User: My target is an RNA polymerase sigma factor from Alphaproteobacteria, and I have a 67-residue minibinder designed against it.

Target: MSDDILGHIPALRAYSRALCRSVPDADDLVQETLLRAIENAHRYRPGTNMRAWLFTIMRNRFLTNCQKSARERTGAADCASRVPQVKAGQEWHMQASELQAALRRMPRHYREAIVLVGALGETYLDASRILDCDIGTIKSRVNRARTMLRKVLQPAF

Starting binder: SNLLPWLILLIIILAQLPPDPKEPFKMGEEALEDSDVDEEFKEEFKQAVEDGDDDKAIEVLRRIASQ

The predicted pose of the binder on its target:
Amino acid sequence: MSDDILGHIPALRAYSRALCRSVPDADDLVQETLLRAIENAHRYRPGTNMRAWLFTIMRNRFLTNCQKSARERTGAADCASRVPQVKAGQEWHMQASELQAALRRMPRHYREAIVLVGALGETYLDASRILDCDIGTIKSRVNRARTMLRKVLQPAF
Amino acid sequence: SNLLPWLILLIIILAQLPPDPKEPFKMGEEALEDSDVDEEFKEEFKQAVEDGDDDKAIEVLRRIASQ
């Protein structure tokens, strides 16, 4: 396994938590992604964006898992990350918890776009390839996600 | 629980929103002070914020999140 692939584990954890309902599911998705990446390492073109290639693998695995879950379980409409929250008397913990909750309530398509582009710094072009939709759609989703998060910072709306 | 990596990503998103990154970066400084992140990263972030170099501050946060 290439050290280059392992260097992307933190980014893979971040994106998996945007996709998955729980931390254990997110961790399983990271492991599945690494396995698939190793199995398909010959398909990676050196000099291209490896992180985007890994995110594409991860999203494809997630969608497959989500389709399986929908067939086996009624009532599950979407996979969403659940992150345990640390309760403390410090103001930043409360604000962080509110922002995490807002991101989790966000529809998945918006959440994916803002995490990839806004947080992780992927280009719109690479995000369009990862998410399999045109660049204009990605830009629109990022803008809408930013508006949703801005309302959390400015409660006067 | 491992709240800090989530918070770092959220701060990066919020720092890019109008009107300015002051509140997100203040939240970041407070969270990093409470953390076991290497002091070199904490000081580098603090210095970038004091310098008003928002792009550098975000870049440092991304590096912290990659640890």

What is the site like?

Model: It is mostly helical, mixing nonpolar target residues such as Leu99, Ile114 and Ala119 with several arginines, while loops contribute Trp92 and Phe157. All structures and binding effects here are computed, not measured, and may be mistaken. Each candidate is compared with the reference, meaning the best design so far.

User: Binder Ala31, in helix 2, rests against target Trp92. Does the swap A31R weaken binding, as my colleague thinks?

Model: Yes, the prediction agrees. The candidate has no reliable pose, so its contacts are unknown, but a long, charged arginine may not fit where a methyl group sits.

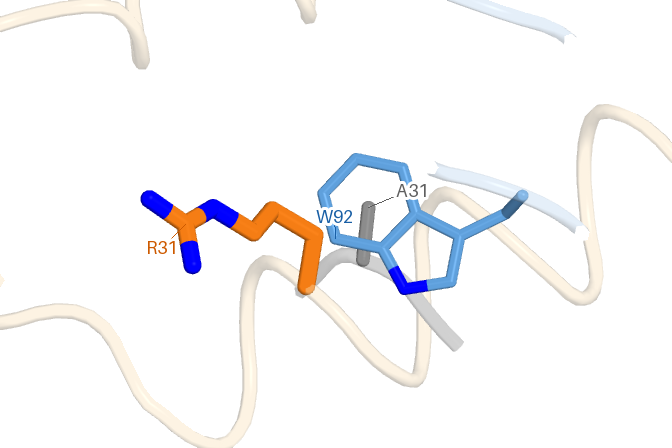
A31R is shown with target Trp92, with the old side chain gray, the new one orange and the target's residues blue. The close-ups each come from a single predicted structure, whose polar contacts are dashed; some don't hold up in repeat predictions, and the text doesn't count them.

User: Binder Gln16, in helix 1, hydrogen-bonds to the backbone of target Gly118. True or false: Q16M binds less tightly than the reference.

Model: True, as modelled. Its placement is uncertain, plausibly because methionine cannot donate that hydrogen bond.

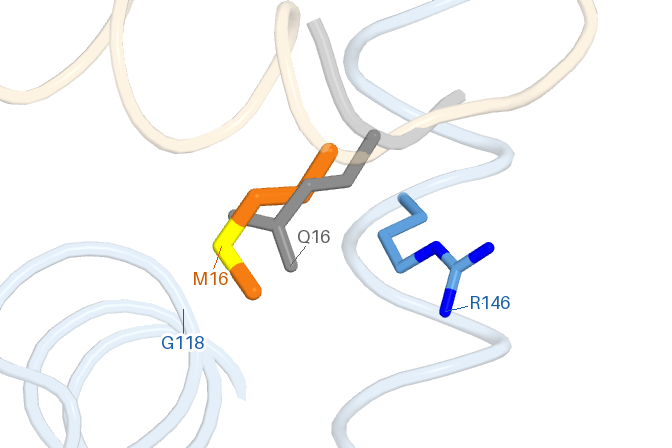
Q16M is shown with target Gly118 and Arg146.

User: Binder Leu14, in helix 1, contacts target Leu99 and Leu153. Does binding get worse or better with L14K?

Model: Worse, the prediction suggests. No dependable arrangement emerges, and burying a charge among leucines is probably costly.

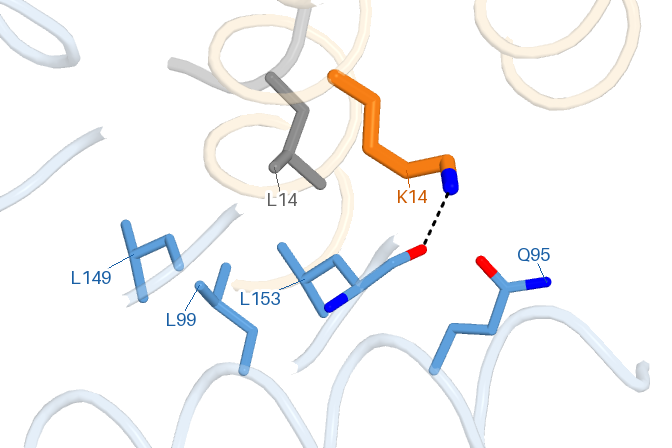
L14K is shown with target Gln95, Leu99, Leu149 and Leu153.

User: Binder Glu30, in helix 2, touches target Trp92, and binder Arg62, in helix 4, hydrogen-bonds to the target backbone at Gly118 and Ala119. Assess whether E30D+R62Y gains or loses affinity.

Model: It is expected to lose affinity. The pose is unresolved, and this candidate alone cannot separate the two swaps.

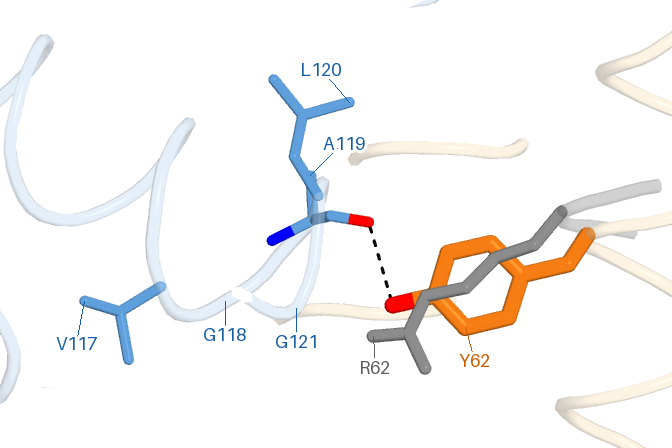
R62Y, from this pair, is shown with target Val117 through Gly121.

User: My colleague thinks R62H, replacing that same backbone-bonding arginine, binds more poorly. Is that so?

Model: Yes, by prediction. It finds no clear placement; histidine may be too short to make the same bonds.

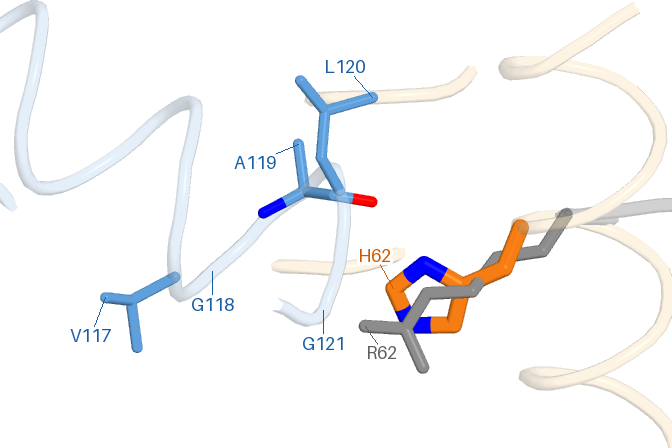
R62H is shown with target Val117 through Gly121.

User: Gln67, the binder's last residue, grazes target Pro10. True or false: Q67E binds less tightly.

Model: False; computed binding is roughly equal, and the reference stays. The glutamate makes no lasting target contact, which may explain why its charge matters little.

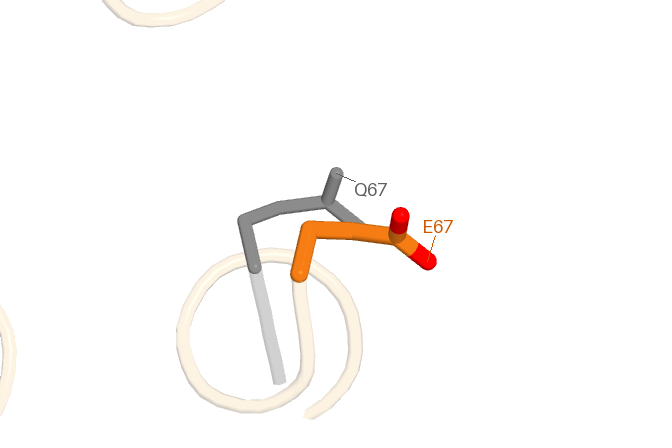
Q67E is shown with no target residue near enough to draw.

User: Is binding worse or better with R62K, which puts lysine where the binder's arginine bonds to target Gly118 and Ala119?

Model: Predicted to be worse, with no trustworthy pose. Positive charge alone seems insufficient, perhaps because arginine's broad guanidinium group can bridge neighboring backbone carbonyls.

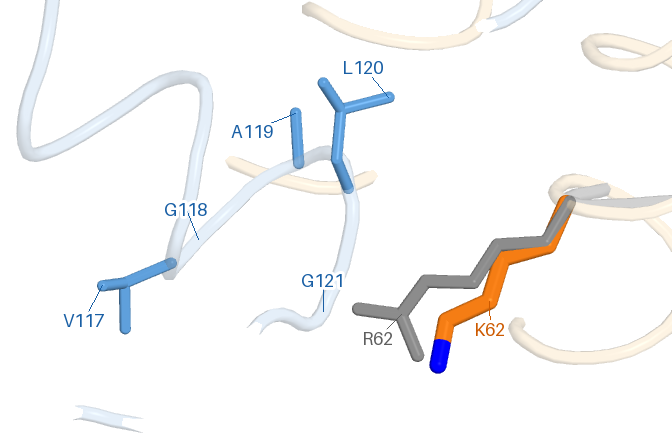
R62K is laid onto the earlier design's pose, beside target Val117 through Gly121.

User: Binder Ile13, in helix 1, sits against target Ile114 and Ala119. Is I13W likely to gain or lose affinity?

Model: A loss is predicted. The complex is poorly defined, and tryptophan is probably too bulky for this spot.

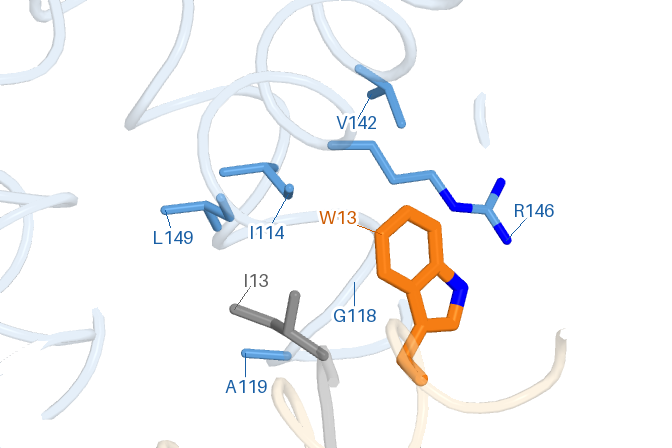
I13W is shown with target Ile114, Gly118, Ala119, Val142, Arg146 and Leu149.

User: My colleague expects poorer binding from R62Y alone, again replacing the arginine that meets the target backbone. Do you agree?

Model: Yes, modelled binding weakens without any change at binder Glu30. The pose is again uncertain; tyrosine presumably cannot reproduce arginine's bonding geometry.

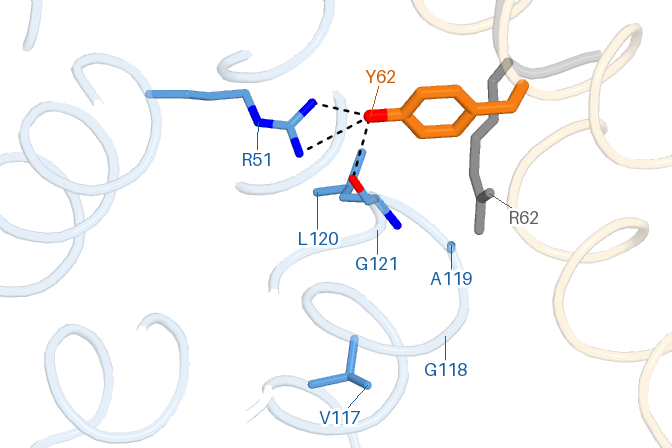
R62Y is shown with target Arg51 and Val117 through Gly121.

User: Binder Pro18, in the loop after helix 1, brushes target Arg150. True or false: P18M binds less tightly.

Model: False; it is predicted to bind far more tightly and becomes the reference. The methionine lies against target Phe157, and the pose shifts. Binder Trp6 gains contact with target Ala18 and a hydrogen bond to target Gln100, while binder Ile13 reaches target Leu99. Binder Leu7, Met27 and Ala31 part from target Ala96, Gln95 and Trp92, respectively. A longer nonpolar side chain and a freer backbone may both help helix 1 settle.

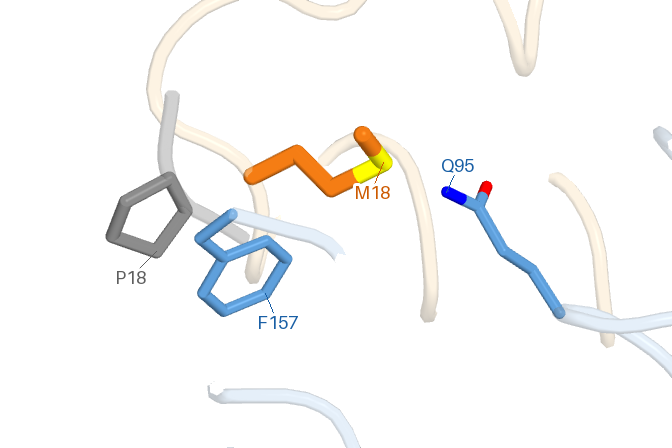
P18M is shown with target Gln95 and Phe157, with the old binder laid onto the new pose.

User: Binder Arg62 now touches target Leu120 and Gly121 besides making its backbone bonds. Does R62F make binding worse or better?

Model: Far worse, in the prediction. No convincing pose remains, and phenylalanine's ring has no donor to replace those hydrogen bonds.

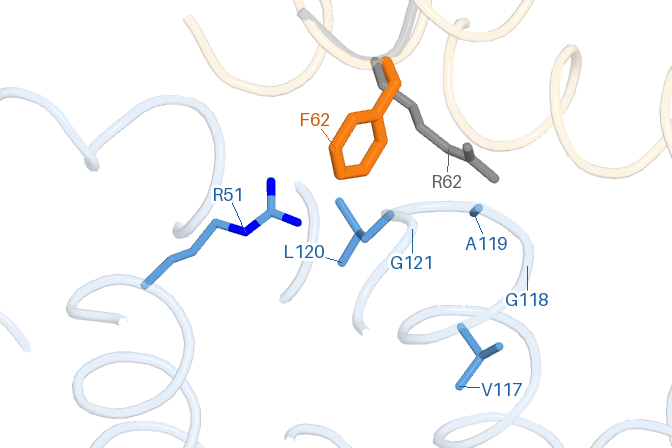
R62F is laid onto the earlier design's pose, beside target Arg51 and Val117 through Gly121.

User: Binder Ile12, in helix 1, leans on target Ala119. Assess whether I12L gains or loses affinity.

Model: It is expected to lose a great deal. Yet leucine still touches target Ala119, and binder Gln16 adds a hydrogen bond to target Arg146, so the contacts do not explain the loss.

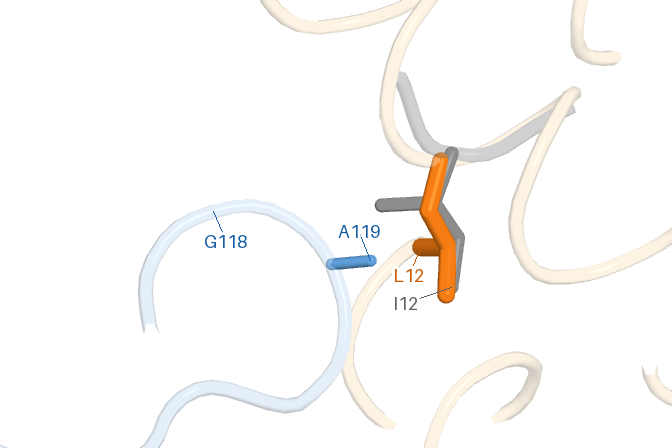
I12L is shown with target Gly118 and Ala119.

User: Binder Lys26, in helix 2, has no persistent target contact. Is my colleague right that K26N binds more poorly?

Model: No, predicted binding is comparable, and the swap is not kept. Asparagine likewise leaves the target alone.

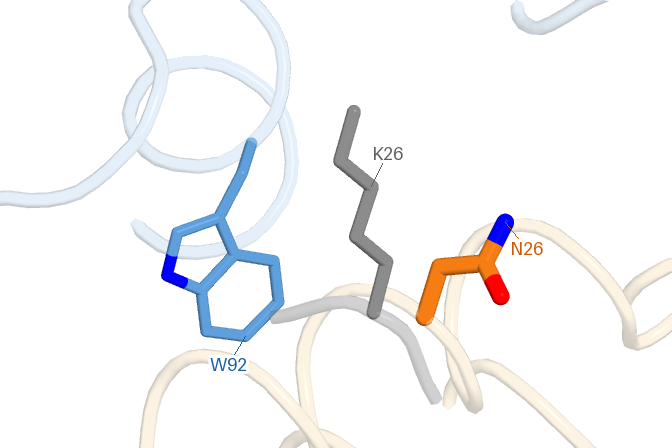
K26N is shown with target Trp92.

User: Binder Leu3, in the opening loop, touches target Arg17, while binder Ile8, in helix 1, has no regular target partner. True or false: L3D+I8L binds less tightly.

Model: False; modelled binding is tighter, and this becomes the reference. The aspartate forms a salt bridge with target Arg17, while the new leucine stays unengaged. Binder Leu17 gains a backbone hydrogen bond to target Arg150, although binder Arg62 loses touch with target Gly121 and binder Ser66 loses its bond to target Arg51. Charge pairing is a plausible reason, but neither swap is tested alone.

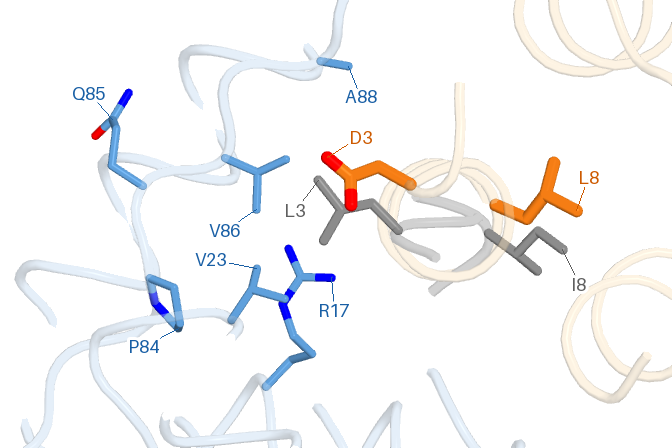
L3D+I8L is shown with target Arg17, Val23, Pro84, Gln85, Val86 and Ala88.

User: Binder Arg62 still bonds to target Gly118 and Ala119 and touches target Leu120. Is R62S worse or better?

Model: Far worse, as computed. Serine keeps only the backbone bond to target Ala119. Binder Ser66 regains its bond to target Arg51, while binder Leu17 loses its bond to target Arg150. Serine is probably too short to span this stretch.

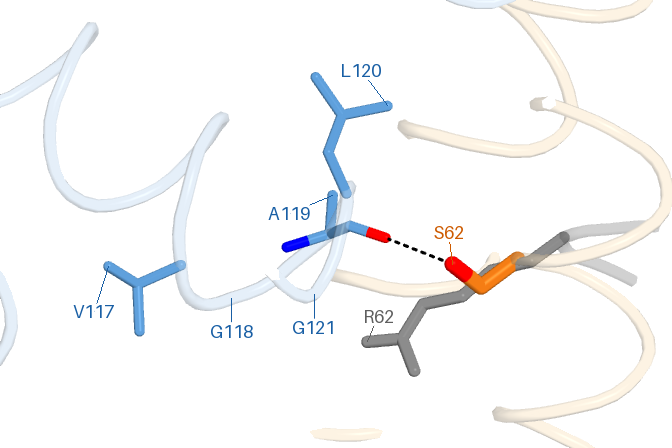
R62S is shown with target Val117 through Gly121.

User: Binder Met27, in helix 2, now contacts target His93. Does M27Q gain or lose affinity?

Model: Likely neither; predicted affinity holds, and the reference stands. Glutamine rests on target Trp92 instead, perhaps an even trade.

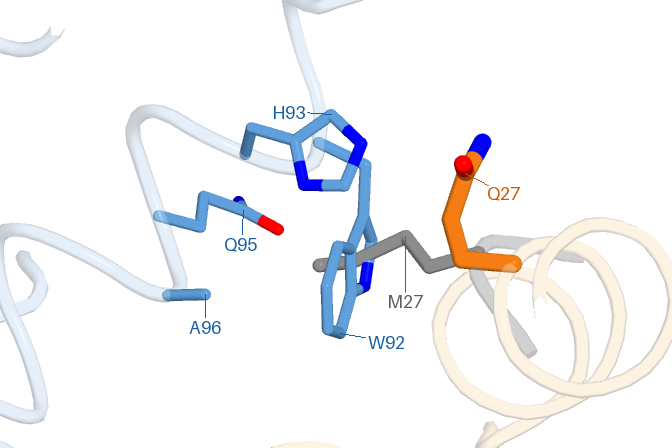
M27Q is shown with target Trp92, His93, Gln95 and Ala96.

User: Binder Leu10, in helix 1, nestles against target Trp92, Leu99 and Gln100. My colleague thinks L10I weakens binding. Does it?

Model: No, computed binding is comparable, so leucine stays. Isoleucine exchanges target Trp92 for Ala96 and keeps the others. Binder Leu14 and Arg62 pick up target Leu153 and Gly121, respectively, while binder Leu17 loses its bond to target Arg150. These changes may roughly cancel.

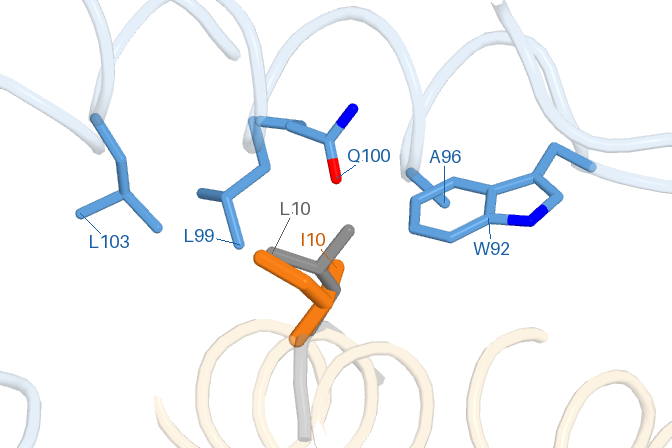
L10I is shown with target Trp92, Ala96, Leu99, Gln100 and Leu103.

User: Binder Leu7, in helix 1, touches target Trp92. True or false: L7V binds less tightly.

Model: False; predicted binding is roughly equal, and the reference is unchanged. Valine makes no consistent target contact, while binder Arg62 regains target Gly121. The leucine's contact appears dispensable.

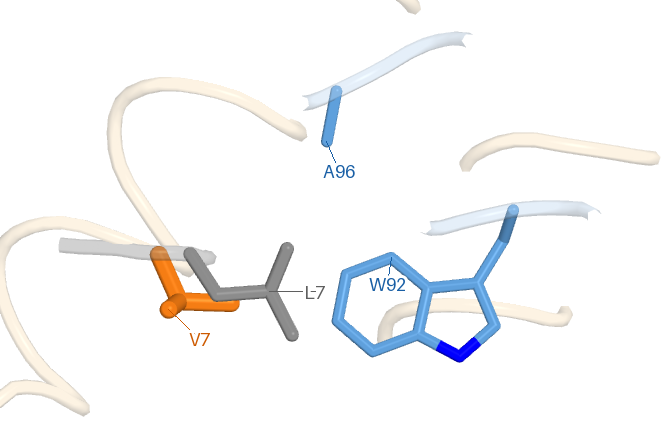
L7V is shown with target Trp92 and Ala96.

User: Binder Leu9, in helix 1, contacts target Ala14, Ala119 and Leu120. Does binding get worse or better with L9A?

Model: Better, by prediction, making it the reference. Alanine only skims target Ala119, but binder Pro5, Trp6 and Ile13 gain contacts with target Pro10, Val115 and Ile114, respectively. Removing bulk may let the rest of the helix fit more closely.

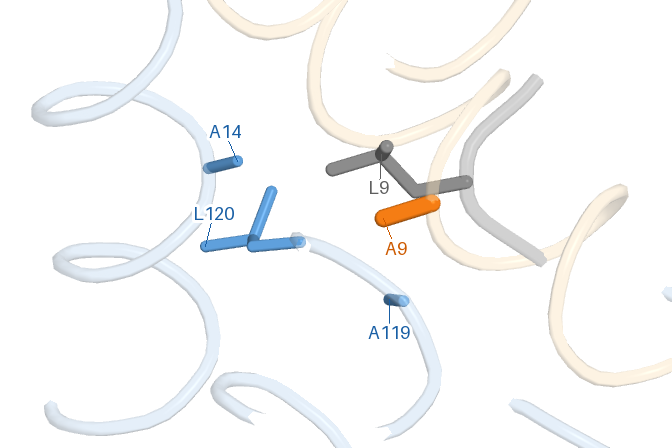
L9A is shown with target Ala14, Ala119 and Leu120.

User: Which candidate ranks highest overall?

Model: The one carrying L3D+I8L+L9A+P18M. It is predicted to bind far better than the start, with a confidently modelled interface.

Its sequence: SNDLPWLLALIIILAQLMPDPKEPFKMGEEALEDSDVDEEFKEEFKQAVEDGDDDKAIEVLRRIASQ

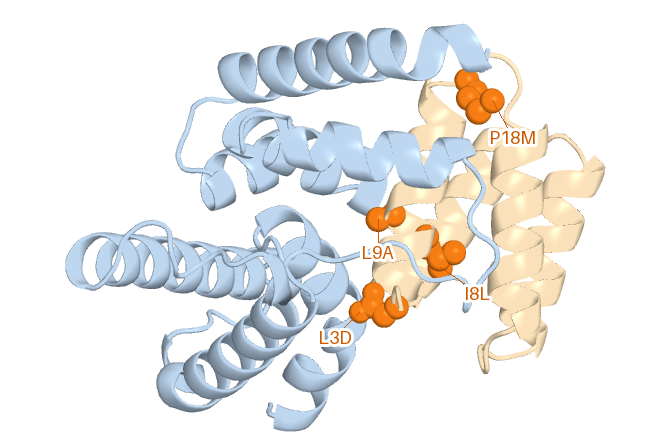
The final complex shows the target in pale blue and the binder in pale orange, with side chains that differ from the start as orange spheres.

User: What does this target want from a binder?

Model: The predictions favor a largely nonpolar helix 1, with binder Trp6, Leu10, Ile13, Leu14 and Leu17 covering the target surface around Leu99, Leu103, Ile114 and Leu149. They prefer isoleucine to leucine at binder position 12, a small alanine at 9, and methionine at 18, reaching target Phe157.

They also favor binder Gln16 and Arg62 as hydrogen-bond donors to the target backbone around Gly118 and Ala119; every replacement tried for that arginine ranks lower. Binder Asp3 pairs with target Arg13 and Arg17 in the final model, though its predicted benefit is seen only alongside I8L.

Binder positions 7, 10, 26, 27 and 67 tolerate the modest swaps tried. The predictions argue against lysine at 14, tryptophan at 13, arginine at 31 in the starting pose, and giving up the side-chain hydrogen bonds at 16 and 62.